Engineer: The target is a putative transcriptional regulator from Armatimonas, possibly just one domain of it.

Target sequence: MQSTEKLSRRERQFMDIIWERGQASVAEVLEALPDPPGYNTVRALLGVLERKGHLTHTEEDGRYVYLPVAPAHAVAKTALERVVTTFFGGSIERTVMTLLQSRERHLSDDELTRLSALIAEAKESEKAP

Starting minibinder: SSIAESVVEEVREKLERLEAKAEKMLEEGAKTEEEGEEQAEGFDAEYDEIKAIIEAEARRTGDEAKAKELLEALDRVGAKGIAAIMKQIEKFN

Folding the sequences together gives this model.
Amino acid sequence: MQSTEKLSRRERQFMDIIWERGQASVAEVLEALPDPPGYNTVRALLGVLERKGHLTHTEEDGRYVYLPVAPAHAVAKTALERVVTTFFGGSIERTVMTLLQSRERHLSDDELTRLSALIAEAKESEKAP
Amino acid sequence: SSIAESVVEEVREKLERLEAKAEKMLEEGAKTEEEGEEQAEGFDAEYDEIKAIIEAEARRTGDEAKAKELLEALDRVGAKGIAAIMKQIEKFN
């Protein structure tokens, strides 16, 4: 869920550091900043970003490590992978077959053409190293 | 060896003043974003000064128990400062 709140210039700096590294502690953010504010100011700003929903944290060795909140499409991908694994035994073929056999949704000719192109593309990728 | 009583007393006086500063920042707030940033900078500078005193004395004396006690007191004051700074960021953000 993305916040509609704007990011300040400094908030953007923090998010850029964390996205680039995948995660960061307070100390690591301090080290990466070219003109760092004090420790308590960094901790406060990370807390604000977490309240805004842009960050979450884990605890490692008694220290908070901040991570970016995953974008909506990554959450959807994870949920879909779980459905495929849990109900279709990891079979993409069986999953797609079930979806295509459903009477609740009909694919347009354009959608079928695009899906056919995607399947052809995937087939060529499986041949490459 | 141990951290001198005069140093412990100096640190505790500084902690009391810094705590009062954090409480005032939290209660009154800043009128402008610039004033809030100045308050945060001032708080951090005093916090760092106190921490440096404690750490230098711990290294000089080896008195880890007293240093831990003083750093824990500093951490509690730090938490109040963080709360005040978060409130100011959220007000002007």

Analyst: All structures and effects of sequence changes here are computed predictions, not measurements.

Engineer: The first design changes the binder's G to A at position 78 and I to V at position 89. What happens?

Analyst: It is a better predicted binder and becomes the parent. Both sites lie on the binder's third helix. V89 keeps isoleucine's hydrophobic contacts with target L45 and V48 but gives up target A44, while A78 only grazes target N40 and R43. Binder Y47 also reaches target Y39. Neither edit can be credited alone.

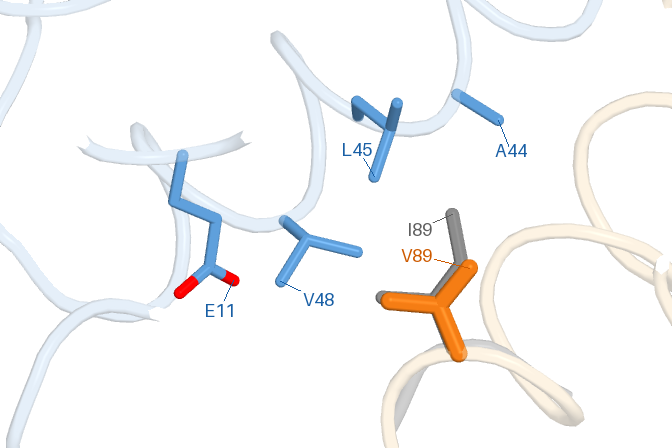
I to V at position 89 beside target A44, L45 and V48, with the old side chain gray, the new one orange and target residues blue. Dashes in these pictures mark polar contacts in a single prediction; the text follows the consensus of the predictions, so the two can differ.

Engineer: What about A to W at position 40 with D to S at position 44?

Analyst: The modelled interface deteriorates sharply, leaving no reliable pose. Binder D44, on the second helix, hydrogen bonds to the backbone and side chains of target N40 and T41. Serine is probably too short to reproduce that network. Bulky tryptophan could also interfere where alanine just brushed target T41.

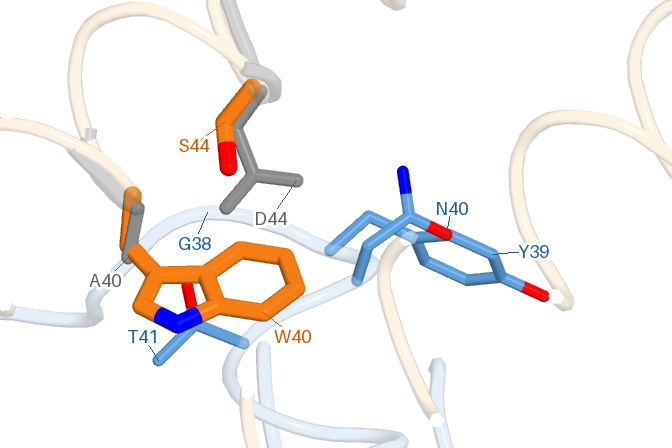
The edits at 44 and 40, overlaid on the parent's pose near target G38 to T41.

Engineer: And A to S at position 40 with D to N at position 44?

Analyst: This is expected to be a much weaker binder, with no dependable placement. Serine adds little bulk, and asparagine resembles aspartate in shape. That suggests the charged carboxylate matters, as it suits the backbone NH groups exposed where the target's helix begins.

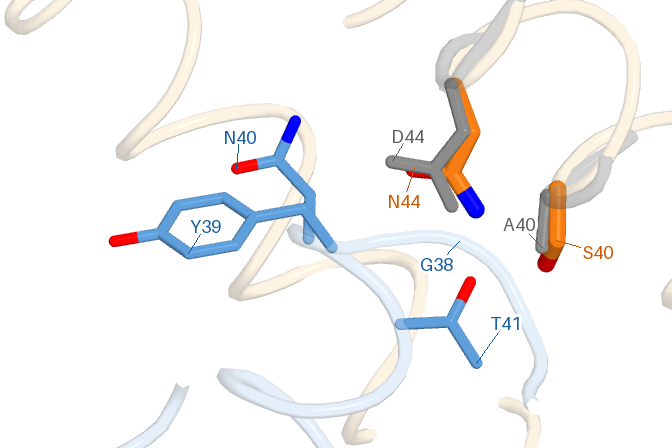
The edits at 44 and 40, superimposed on the parent's pose beside target G38 to T41.

Engineer: Next is F to M at position 43 with D to S at position 44.

Analyst: The pair is predicted to be severely damaging, and the binder's position becomes uncertain. Binder F43 lays its ring against target N40, which flexible methionine may do less well. Losing the neighboring aspartate could be explanation enough, however.

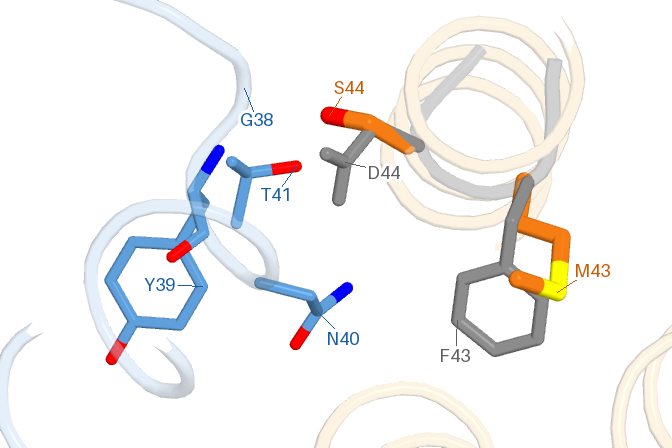
The edits at 44 and 43, placed on the parent's pose by target G38 to T41.

Engineer: How about I to Q at position 82 and E to V at position 90?

Analyst: That is a far poorer predicted binder, lacking a trustworthy pose. On the third helix, binder I82 sits against target N40, R43 and A44, and binder E90 forms a salt bridge with target R51. The edits make a nonpolar contact polar and remove a charge pair, so either could be responsible.

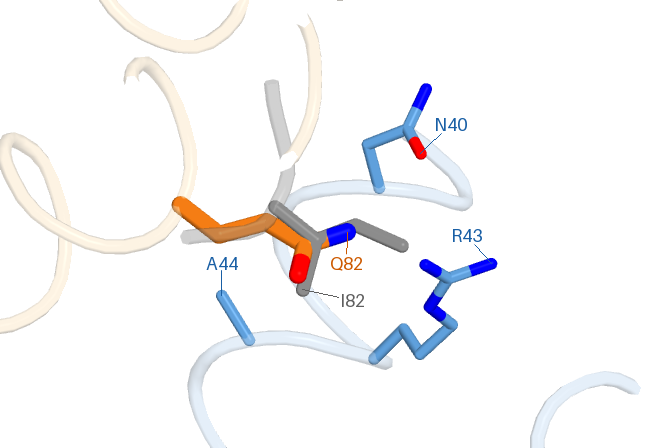
I to Q at position 82 among target N40, R43 and A44.

Engineer: Suppose we take I to V at position 82 and M to Q at position 86.

Analyst: The modelled interface improves, and both edits carry forward. The smaller V82 touches the same target residues as isoleucine. Methionine lay across target A44, G47 and V48. Glutamine still contacts A44 and V48, and adds hydrogen bonds to target R51 and the backbone of A44. Those bonds plausibly help, though the valine may contribute too.

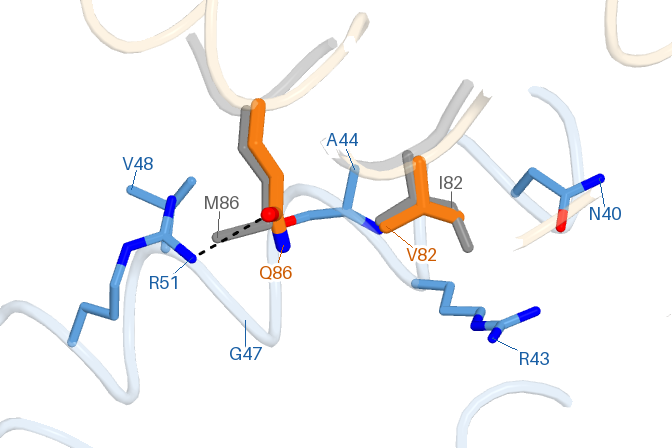
The edits at 86 and 82 facing target N40, R43, A44, G47, V48 and R51.

Engineer: What follows from F to W at position 43 and A to H at position 78?

Analyst: A much weaker binder is expected, and no clear pose emerges. Both edits add bulk near target N40, where binder F43 already rests and binder A78 makes glancing contact. Crowding is a reasonable guess.

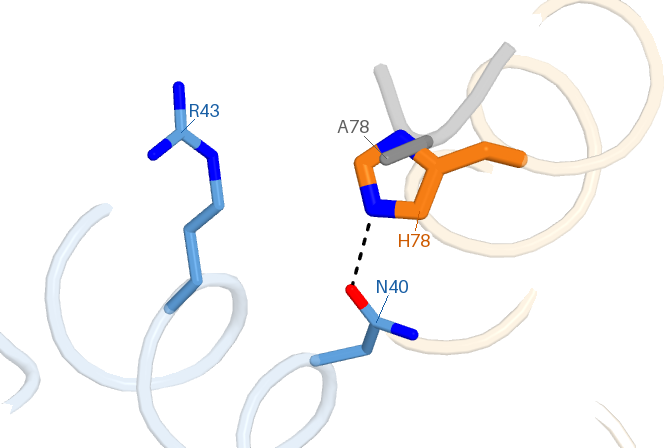
A to H at position 78 next to target N40 and R43.

Engineer: Now Q to E at position 86 with N to D at position 93?

Analyst: They are predicted to be tolerated, with essentially no change, so the parent stays. E86 keeps the contacts with target A44 and V48, and trades glutamine's hydrogen bonds for a salt bridge with target R51. At the binder's tail, asparagine hardly touched the target, whereas D93 pairs with target K52 but approaches the like-charged target E11. The gains and costs may cancel.

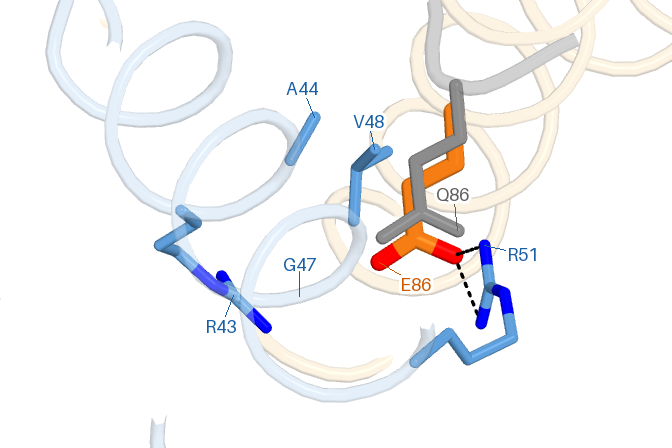
Q to E at position 86 alongside target A44, V48 and R51.

Engineer: What do F to N at position 43 and E to W at position 90 do?

Analyst: The modelled interface deteriorates greatly. Binder N43 has no stable target contact, and binder D44 loses its side-chain hydrogen bond to target N40, so the phenylalanine may help hold that region together. W90 spreads over target V48, R51 and K52, but sacrifices the salt bridge.

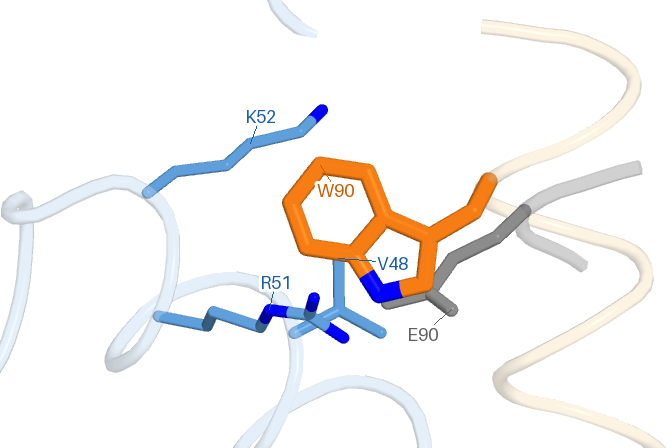
E to W at position 90 near target V48, R51 and K52.

Engineer: And A to G at position 78 with V to A at position 82?

Analyst: This is expected to be a stronger binder, and it is the new parent. G78 restores the starting residue and still only skims the target. A82 retains valine's contacts with target N40, R43 and A44. Binder I85 gains target N40, while binder Q86 swaps its earlier hydrogen bonds for one to the backbone of target G47. Smaller side chains may let the helices settle together more comfortably.

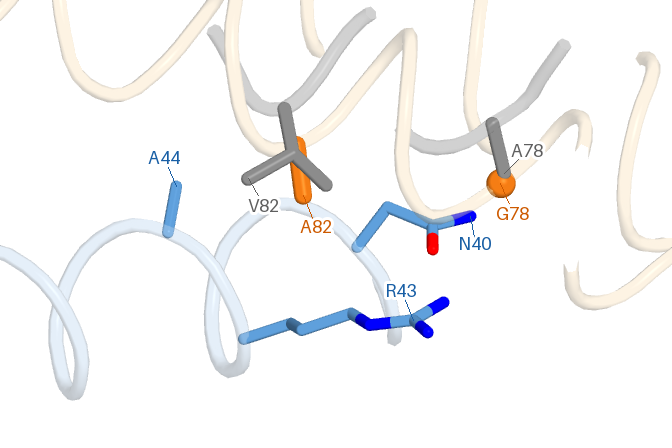
The edits at 82 and 78 opposite target N40, R43 and A44.

Engineer: Then Q to L at position 86 with E to W at position 90?

Analyst: It is a much poorer predicted binder, without a convincing pose. Leucine cannot make glutamine's hydrogen bond to target G47, and tryptophan cannot form the salt bridge with target R51. Hydrophobic surface apparently does not make up for both losses.

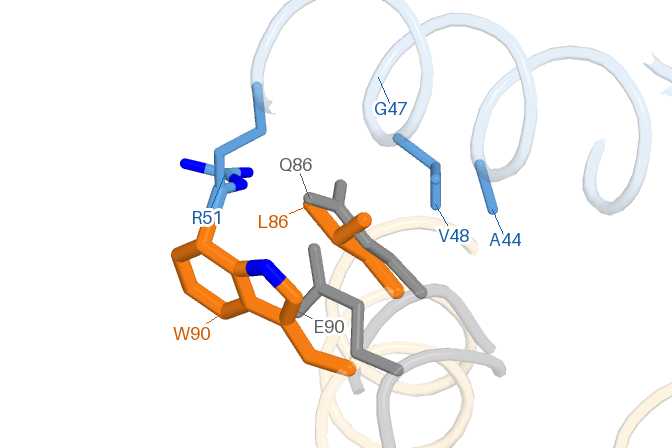
The edits at 86 and 90 beside target A44, G47, V48 and R51.

Engineer: What of D to N at position 44 and Q to I at position 86?

Analyst: The combination is predicted to be highly damaging, and the binder finds no definite position. It alters the hydrogen bonding at target N40 and T41 and removes the bond to target G47. Every replacement of binder D44 so far has lost the pose, so isoleucine's own effect is unclear.

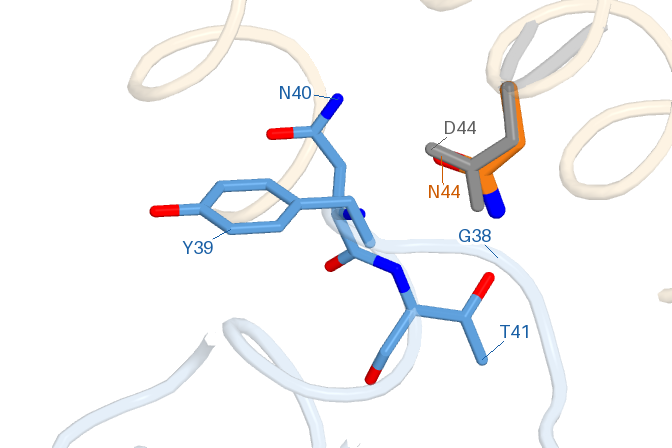
D to N at position 44, overlaid on the parent's pose near target G38 to T41.

Engineer: Consider A to K at position 82 and V to M at position 89.

Analyst: A weaker binder is expected, though the pose survives. K82 loses alanine's contact with target N40 and brings a positive charge near target R43, which may be unfavorable. M89 adds target A44 to valine's contacts with L45 and V48, yet the pair still falls behind the parent.

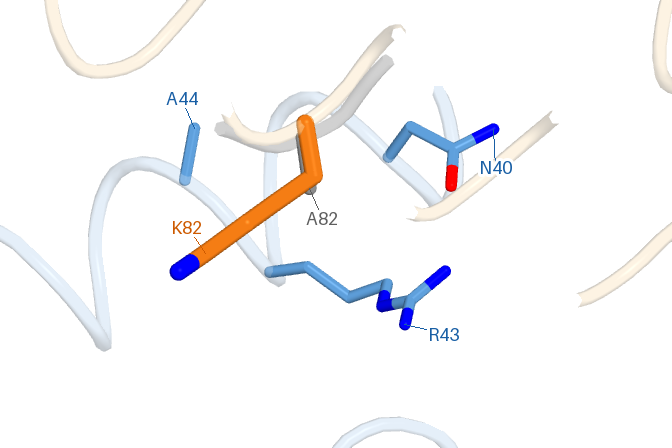
A to K at position 82 by target N40, R43 and A44.

Engineer: How do A to L at position 40 and V to I at position 89 fare?

Analyst: The modelled interface deteriorates markedly. Binder L40, like alanine, scarcely meets target T41. I89 keeps target L45 but loses V48, and binder A82 and Q86 each lose a contact. The binder may shift, but these changes don't fully explain so large a drop.

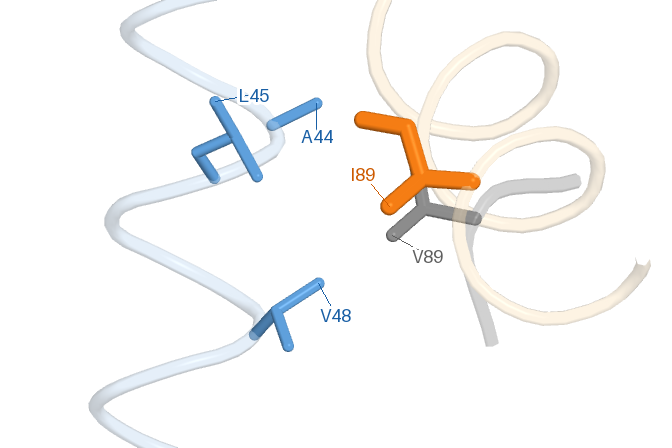
V to I at position 89 facing target A44, L45 and V48.

Engineer: What about Y to M at position 47 and D to Q at position 75?

Analyst: This is a far poorer predicted binder, with no credible pose. On the second helix, binder Y47 rests against target Y39 and N40. On the third, binder D75 forms a salt bridge with target R43. The aromatic ring and the charge disappear together, so their effects can't be separated.

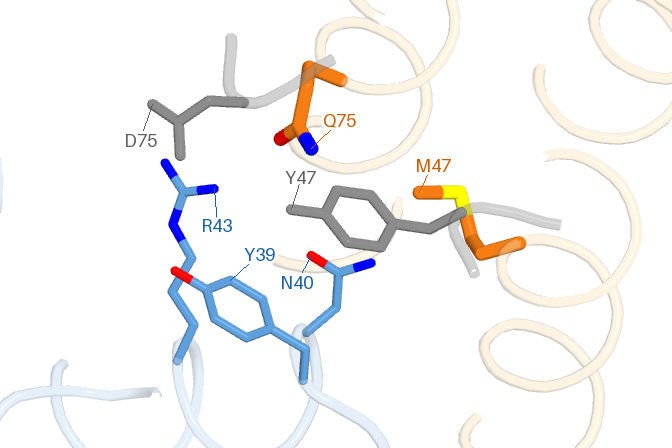
The edits at 47 and 75 with target Y39, N40 and R43.

Engineer: And G to T at position 78 with Q to V at position 86?

Analyst: They are predicted to be very damaging, leaving the pose unresolved. Threonine adds bulk near target N40 and R43, and valine cannot supply the hydrogen bond to target G47. Both branch close to the backbone, which may also strain the binder's helix.

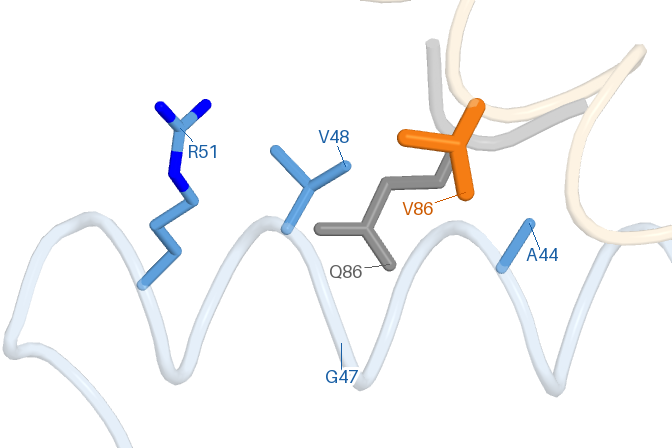
Q to V at position 86 near target A44, G47, V48 and R51.

Engineer: What happens with Y to S at position 47 and E to Y at position 90?

Analyst: The design is expected to be a weaker binder. Binder S47 loses target Y39 and only brushes N40. Y90 lies against target V48 and R51 but has no charge to pair with the arginine. The pose persists, so neither original side chain seems indispensable for docking.

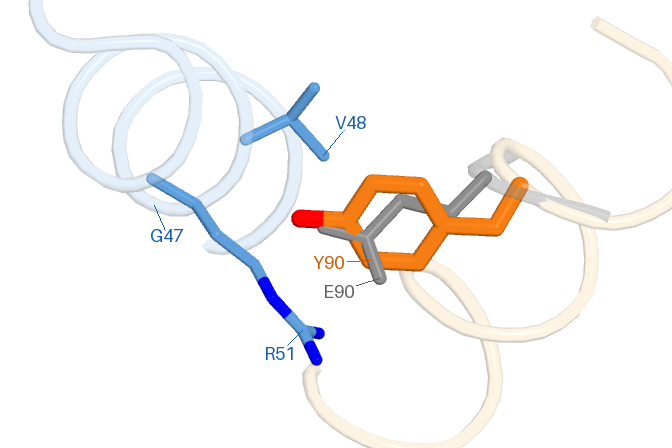
E to Y at position 90 beside target G47, V48 and R51.

Engineer: How about D to A at position 75 and Q to T at position 86?

Analyst: The modelled interface deteriorates steeply. Binder A75 loses the salt bridge and hydrogen bond to target R43. T86 drops the bond to target G47 and hardly reaches A44 and V48. Binder A82 also loses target N40 and A44, suggesting that the third helix loosens.

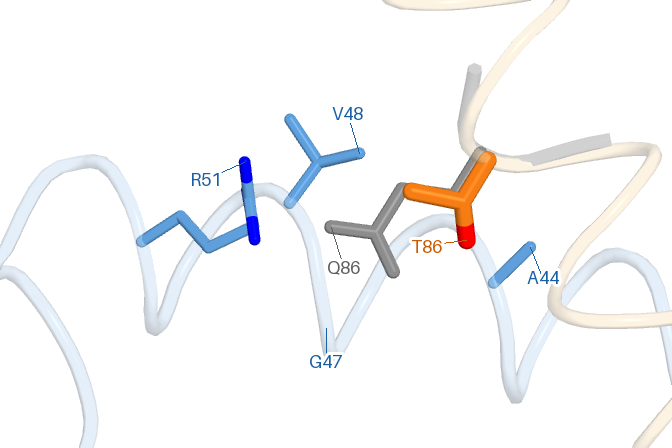
Q to T at position 86 opposite target A44, G47, V48 and R51.

Engineer: Which design comes out best overall?

Analyst: The one carrying I to A at position 82, M to Q at position 86 and I to V at position 89. It is a far better predicted binder than the start, with a confidently modelled interface.

Final sequence: SSIAESVVEEVREKLERLEAKAEKMLEEGAKTEEEGEEQAEGFDAEYDEIKAIIEAEARRTGDEAKAKELLEALDRVGAKGAAAIQKQVEKFN

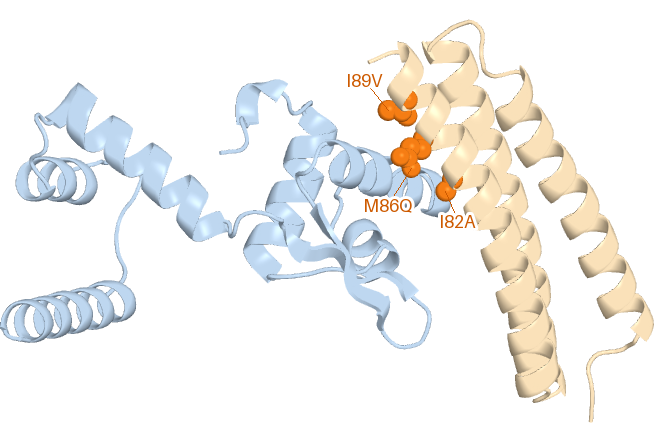
The final complex, with the target pale blue, the binder pale orange and side chains that differ from the start as orange spheres.

Engineer: So what does this target want from a binder?

Analyst: Edits came in pairs, so individual roles are inferred. The predictions favor an aspartate at binder position 44 to hydrogen bond with target N40 and T41, flanked by binder F43 and Y47 against target N40 and Y39. They also favor acidic residues at binder positions 75 and 90, pairing with target R43 and R51.

Between those charges, the binder does best with glycine at 78, alanine at 82, and I85 and V89 covering target A44, L45 and V48. Binder position 86 suits a long polar side chain, glutamine or possibly glutamate.

The predictions argue against replacing binder D44, removing the acidic partners of the target's arginines, adding bulk at 78, or placing long polar residues at 82 and short or branched ones at 86.